Designing a nanobody against a LytTR family regulator

The target is a LytTR family transcriptional regulator from a Bacteroidota bacterium: MEQMPLKWIALPQNGGYVLSDVKDILYCESDGNYSTVYMQDGSRHLACRKLKEMEARLPKECFVRIHHGYLVNLFHVKKYHRGDGGQVELSNGLRLDVSRRKKQAFLERLIVV

The starting nanobody, numbered sequentially rather than by an antibody scheme: EVQLQESGGGLVQAGGSLRLSCAASGRTDSIFVMGWFRQAPGKEREFVAEIKLRSGRTYYADSVKGRFTISRDNAKNTVYLQMNSLKPEDTAVYYCAAITIASGRFAYWGQGTQVTVSS

Co-folded model of the target and the binder:
Amino acid sequence: MEQMPLKWIALPQNGGYVLSDVKDILYCESDGNYSTVYMQDGSRHLACRKLKEMEARLPKECFVRIHHGYLVNLFHVKKYHRGDGGQVELSNGLRLDVSRRKKQAFLERLIVV
Amino acid sequence: EVQLQESGGGLVQAGGSLRLSCAASGRTDSIFVMGWFRQAPGKEREFVAEIKLRSGRTYYADSVKGRFTISRDNAKNTVYLQMNSLKPEDTAVYYCAAITIASGRFAYWGQGTQVTVSS
Repeated sequence: MEQMPLKWIALPQNGGYVLSDVKDILYCESDGNYSTVYMQDGSRHLACRKLKEMEARLPKECFVRIHHGYLVNLFHVKKYHRGDGGQVELSNGLRLDVSRRKKQAFLERLIVV
Repeated sequence: EVQLQESGGGLVQAGGSLRLSCAASGRTDSIFVMGWFRQAPGKEREFVAEIKLRSGRTYYADSVKGRFTISRDNAKNTVYLQMNSLKPEDTAVYYCAAITIASGRFAYWGQGTQVTVSS
């Protein structure tokens, strides 16, 4: 298990940071010049990074931009609902829009059978 | 060290409107989300609406979409809930809540304001 490096994120908290495994991130959402990081445990953290910067820093094998406002963790994507651009459904039941421009790139991350 | 005070509740006829206010005081610069929850007698507290204070982005429970609007006045550290087309099932105590950088969760709550919608 510990043969591979852990991917940790330092999330701002009063007086310091909470260190979390990136696998526990559900998704990040654009919040102006900041991003909101939504955690599997229901907590939310404000990151002092734009979403594009979060995308560049987080593991590309796990995170994909599905919308100008959403960067999702593929580990937590459970369903894709068809429509204009479509929607992903996360492990907590939340549905997030996939933009038409990002749809093809998102689907290419999947093995479609 | 964050205090929330709701106001604007009352009795209204079905189809009517009310506007709730929530004023934040204390360490308000640490708040990045404010929201409204409600609790009817014998039911669990349920999410109604929230707003991100920096971007203004809003989110609503399905049961209130199209009828309720959350808004903010950052200069006054206040959020509002405009409730239109009220129904008897909207009767509840409405609570203001806040997420701070330190809390990461809705950890600060007002005392609640009663909204009663008569048929």

Every structure and binding outcome here is computed rather than measured.

Do the nanobody mutations F32->I in CDR1 and G104->R in CDR3 do anything to binding? Prediction: yes, they weaken it greatly. F32 rests against target R44 and L46, and G104 forms a backbone hydrogen bond with target R44. The variant has no reliable pose. Losing the ring or crowding two arginines together could each be responsible.

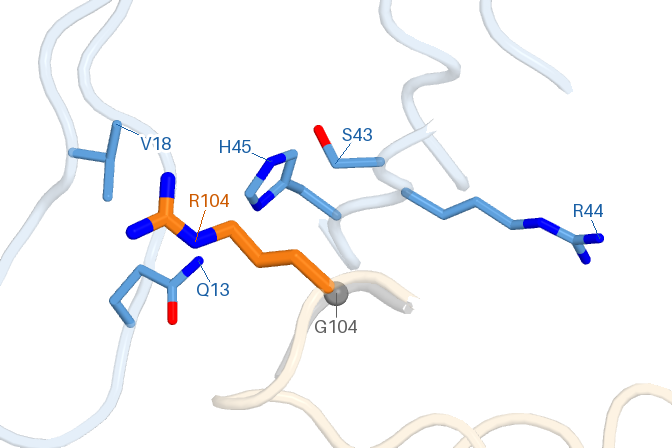
G104->R on the earlier pose near target R44 and H45, with the old side chain gray, the new one orange and target residues blue. Here and below, any dashes link polar atoms that lie close in one sampled model; the text follows the consensus of the predictions, so the two can differ.

How would R57->H in CDR2, with F106->L in CDR3, change the interaction? Prediction: it would become much weaker. R57 forms a salt bridge with target E29, while F106 only grazes target R44. No convincing complex emerges, perhaps because a short, mostly neutral histidine cannot replace that bridge.

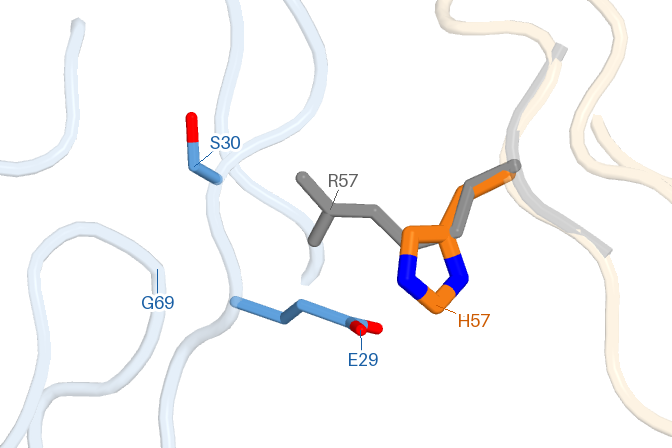
R57->H on the earlier pose, with target E29 and S30.

What do F32->L and R57->N mean for complex formation? Prediction: it is strongly disfavoured. The variant gives up both the ring against target R44 and L46 and the charge facing target E29. Its placement is uncertain, and the two effects cannot be separated.

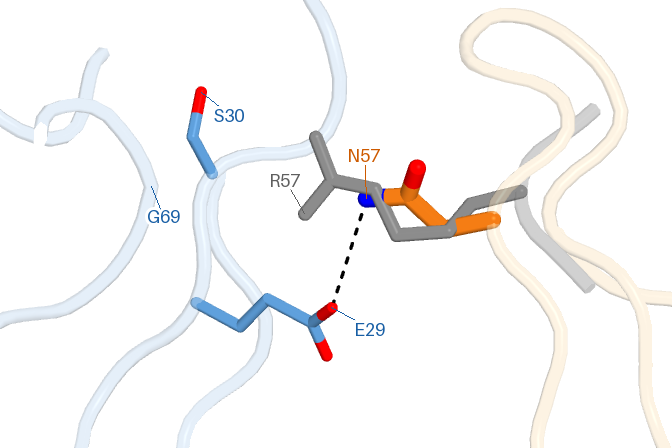
R57->N, with target E29 and S30.

Does F32->Y alone affect binding? Prediction: yes, it weakens it sharply. Tyrosine still touches target L46 but loses target R44. The added hydroxyl may be awkward to accommodate, shifting the ring.

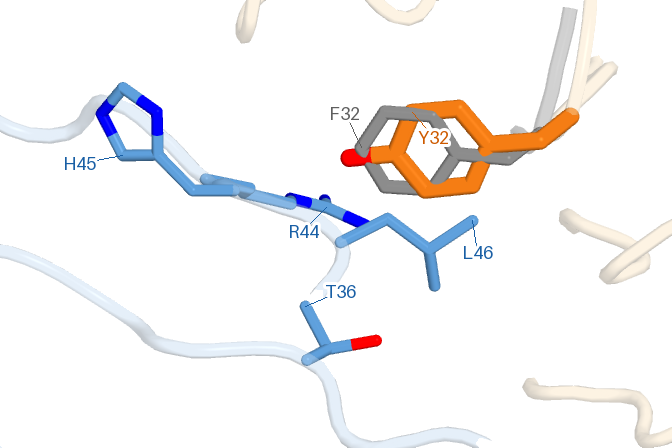
F32->Y, with target R44 and L46.

How would F32->W change the interaction? Prediction: it would strengthen it. Tryptophan keeps target R44 and L46 and also reaches T36 and H45. Its broad ring probably covers these strands more fully, outweighing a new close approach between two positive residues, nanobody K52 and target R44. This variant becomes the current lead.

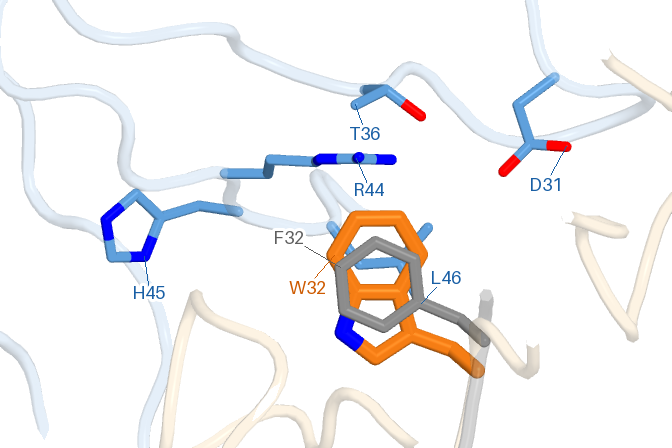
F32->W, with target T36, R44, H45 and L46.

What does G104->S mean for complex formation? Prediction: it is essentially unaffected. Serine preserves the backbone hydrogen bond with target R44 and adds a hydrogen bond to target H45. The contacts do not explain why this brings no clear gain, and the current lead keeps G104.

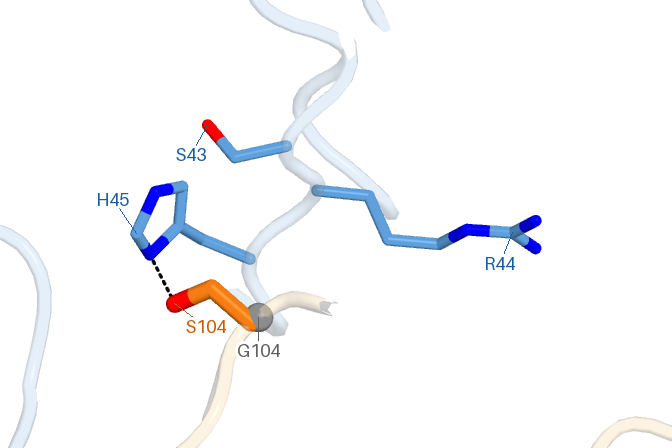
G104->S, with target R44 and H45.

Does R105->A in CDR3 matter for binding? Prediction: yes, it weakens it severely. R105 forms a salt bridge with target D41, hydrogen-bonds to its backbone and lies against target S43. Alanine has neither the charge nor the reach, and the pose becomes unreliable, suggesting that this arginine anchors the loop.

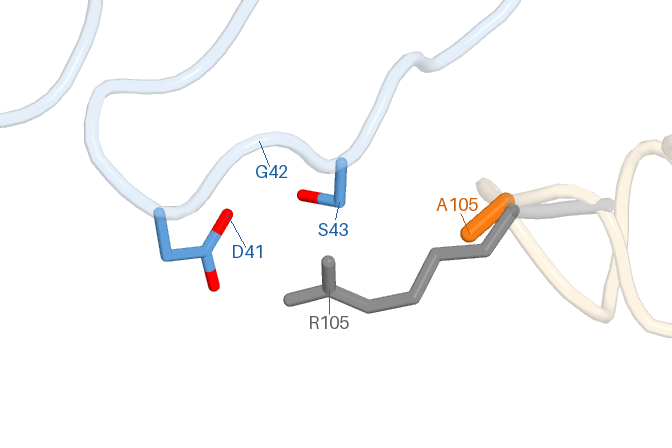
R105->A on the earlier pose, with target D41 and S43.

How would E50->W and K52->N, both in CDR2, change the interaction? Prediction: they would weaken it greatly. E50 pairs with target R44, while K52 pairs with target E29, touches D31 and hydrogen-bonds to Y38. The variant finds no settled position. Both charges are gone and a bulky ring is added, so the cause is ambiguous.

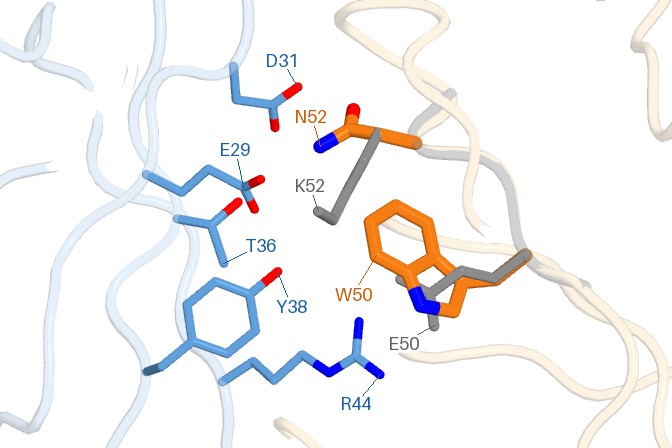
K52->N and E50->W on the earlier pose, with target E29, Y38 and R44.

What follows for the complex from W32->F with K52->Q? Prediction: its formation is heavily disfavoured. Phenylalanine earlier covered less of the target than tryptophan, and neutral glutamine cannot keep the salt bridge to target E29. Either could contribute to the lack of a dependable pose.

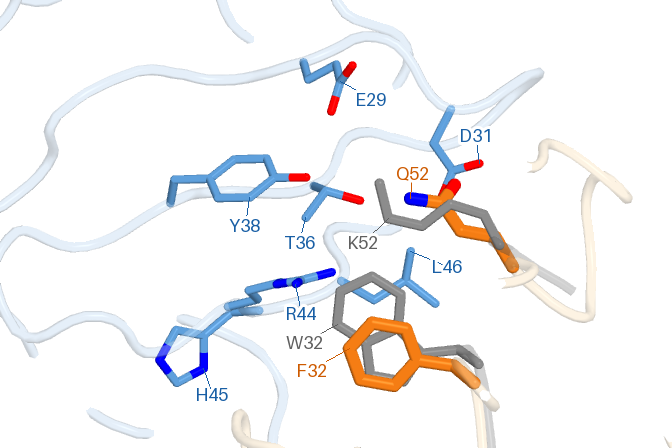
K52->Q and W32->F, with target E29, T36, R44 and L46.

Does combining W32->Y with I101->V and R105->E in CDR3 alter binding? Prediction: yes, it weakens it drastically. I101 had rested on target Q13, but no contacts can be trusted in this variant. Tyrosine at 32 has already fared poorly, and glutamate at 105 would probably repel target D41, so we learn little about the valine.

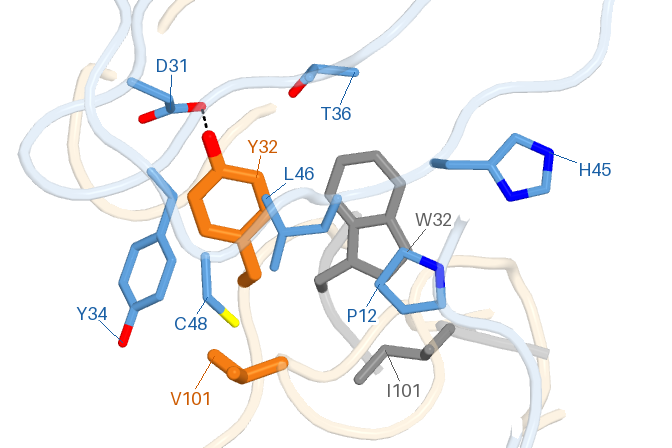
W32->Y and I101->V, with target P12, T36 and L46.

How would K52->S and Y59->H in CDR2, together with I101->V, change the interaction? Prediction: they would strengthen it. S52 gives up the lysine's bonds to target E29 and Y38 but hydrogen-bonds to target D31 and removes a positive charge from beside target R44. H59 hydrogen-bonds to target E29, whereas Y59 had no stable contact in the current lead. V101 only brushes target Q13 and L46, and nanobody W32 gains a hydrogen bond to target D31.

Less repulsion and rearranged hydrogen bonds may explain the gain, though no single mutation can claim it. The salt bridge from K52 appears dispensable in this setting, and all three mutations enter the current lead.

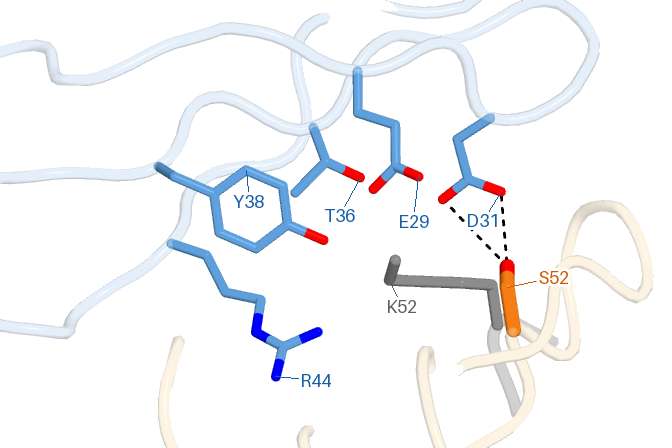
K52->S, with target E29, D31, Y38 and R44.

What do R54->V in CDR2 and G104->S mean for complex formation? Prediction: it is favoured. R54 touched target L46, while the compact, hydrophobic valine fits against both Y34 and L46. S104 retains the backbone bond with target R44 and hydrogen-bonds to target Q13 and H45, although nanobody W32 loses its bond to target D31. Serine alone was neutral earlier, but the background has changed, so either mutation may contribute. Both are carried forward.

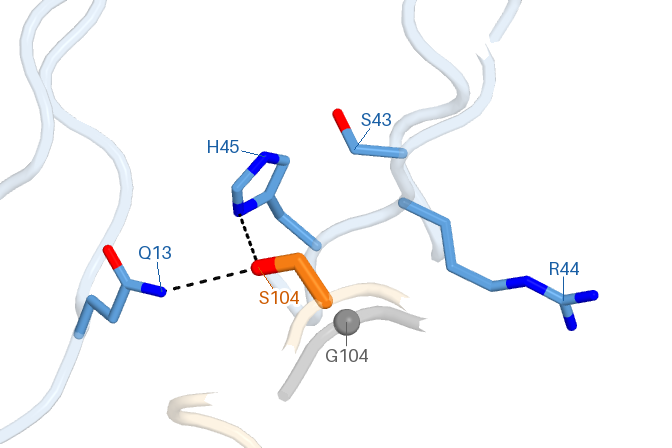
G104->S, with target Q13, R44 and H45.

Do A102->G and R105->D in CDR3 do anything to binding? Prediction: yes, they weaken it. The backbone hydrogen bond from 102 to target Q13 disappears, as does the hold of 105 on target D41 and S43. Nanobody S104 loses its bonds to target Q13 and H45, and nanobody R57 its bond to target Y38. New contacts from W32 to target D31 and from S104 to target S43 apparently fail to compensate. Glycine may loosen the loop, while aspartate would bring like charges together.

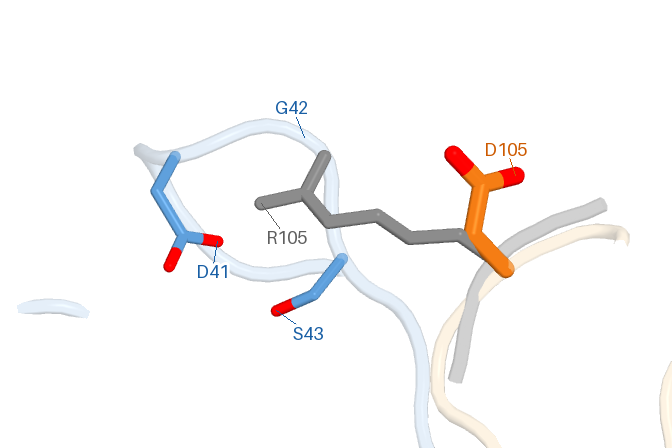
R105->D, with target D41 and S43.

How would V54->M change the interaction? Prediction: it likely wouldn't. Methionine lies against target Y34 and L46 just as valine does, suggesting that this patch accepts hydrophobic side chains of different shapes. The current lead keeps V54.

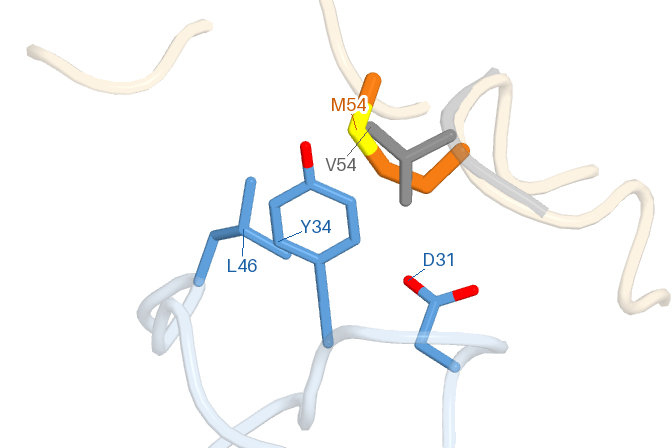
V54->M, with target Y34 and L46.

What does S55->R in CDR2 mean for complex formation? Prediction: it is strongly disfavoured. Serine sits against target D31 and hydrogen-bonds to it. Arginine touches target D31 and G32 but forms neither that bond nor a salt bridge, and easing the approach of nanobody R57 to target R44 does not rescue it. A well-placed hydroxyl seems to matter more here than an opposite charge.

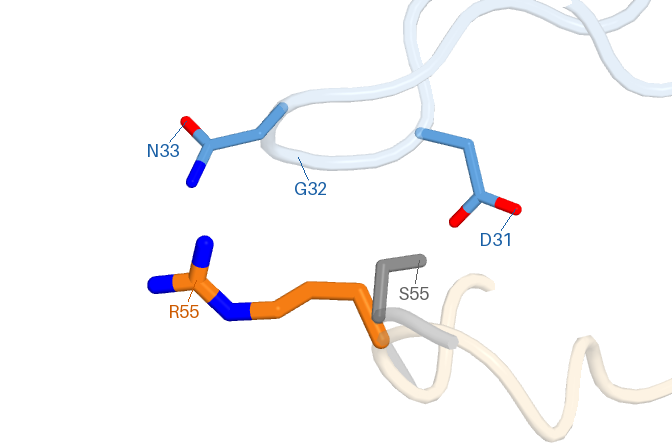
S55->R, with target D31 and G32.

Does W32->L affect binding? Prediction: yes, it weakens it greatly. Tryptophan spans target T36, R44, H45 and L46, whereas leucine leaves the nanobody without a credible pose. Hydrophobicity alone seems insufficient, and the broad, flat ring probably matters.

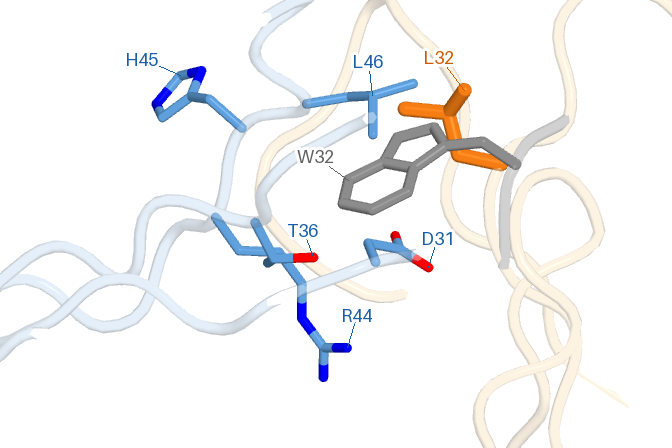
W32->L on the earlier pose, with target T36, R44, H45 and L46.

How would S104->I and R105->F change the interaction? Prediction: they would make it far weaker. These hydrophobic side chains cannot supply serine's hydroxyl near target Q13 and H45 or arginine's charge at target D41. No reliable complex results, and losing R105 could be enough to explain that.

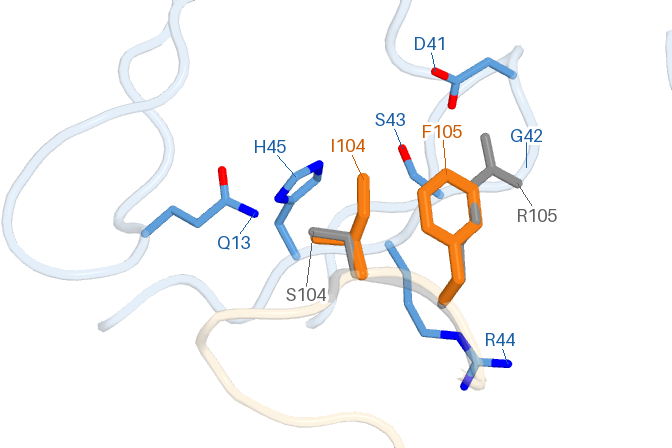
S104->I and R105->F on the earlier pose, with target Q13, D41, R44 and H45.

The best design overall carries F32->W, K52->S, R54->V, Y59->H, I101->V and G104->S. It has a confidently modelled interface and is predicted to bind far better than the start.

Its sequence is: EVQLQESGGGLVQAGGSLRLSCAASGRTDSIWVMGWFRQAPGKEREFVAEISLVSGRTHYADSVKGRFTISRDNAKNTVYLQMNSLKPEDTAVYYCAAITVASSRFAYWGQGTQVTVSS

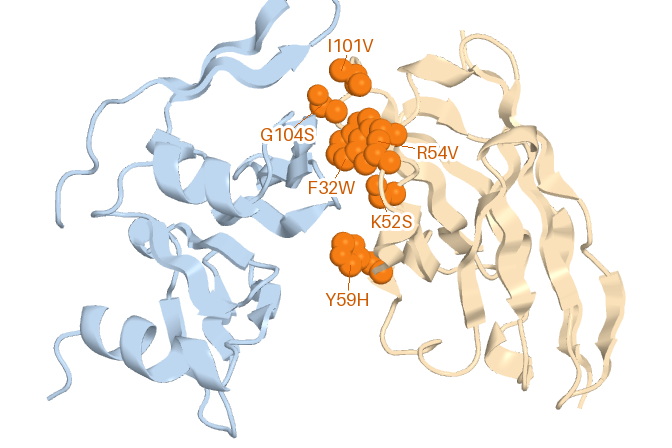
The final complex, with the target pale blue, the nanobody pale orange and the side chains that differ from the start as orange spheres.

So what does this target want from a binder? The predictions favour tryptophan at nanobody position 32, spread across target T36 and R44 through L46, with valine or methionine at 54 against target Y34 and L46. They favour arginine at 105 facing target D41. They also support keeping R57 opposite target E29 and E50 opposite target R44, though these were only changed alongside other residues.

Around those contacts, the favoured design uses serines at 52 and 55 for target D31, and histidine at 59 for target E29. In CDR3, I99 rests on target R44, V101 and A102 meet target Q13, and a small residue at 104 keeps the backbone bond with target R44. The predictions argue against tyrosine or leucine at 32, arginine at 55 and giving up the arginine at 105. Bulk at 104 also looks risky, although it was never tried alone.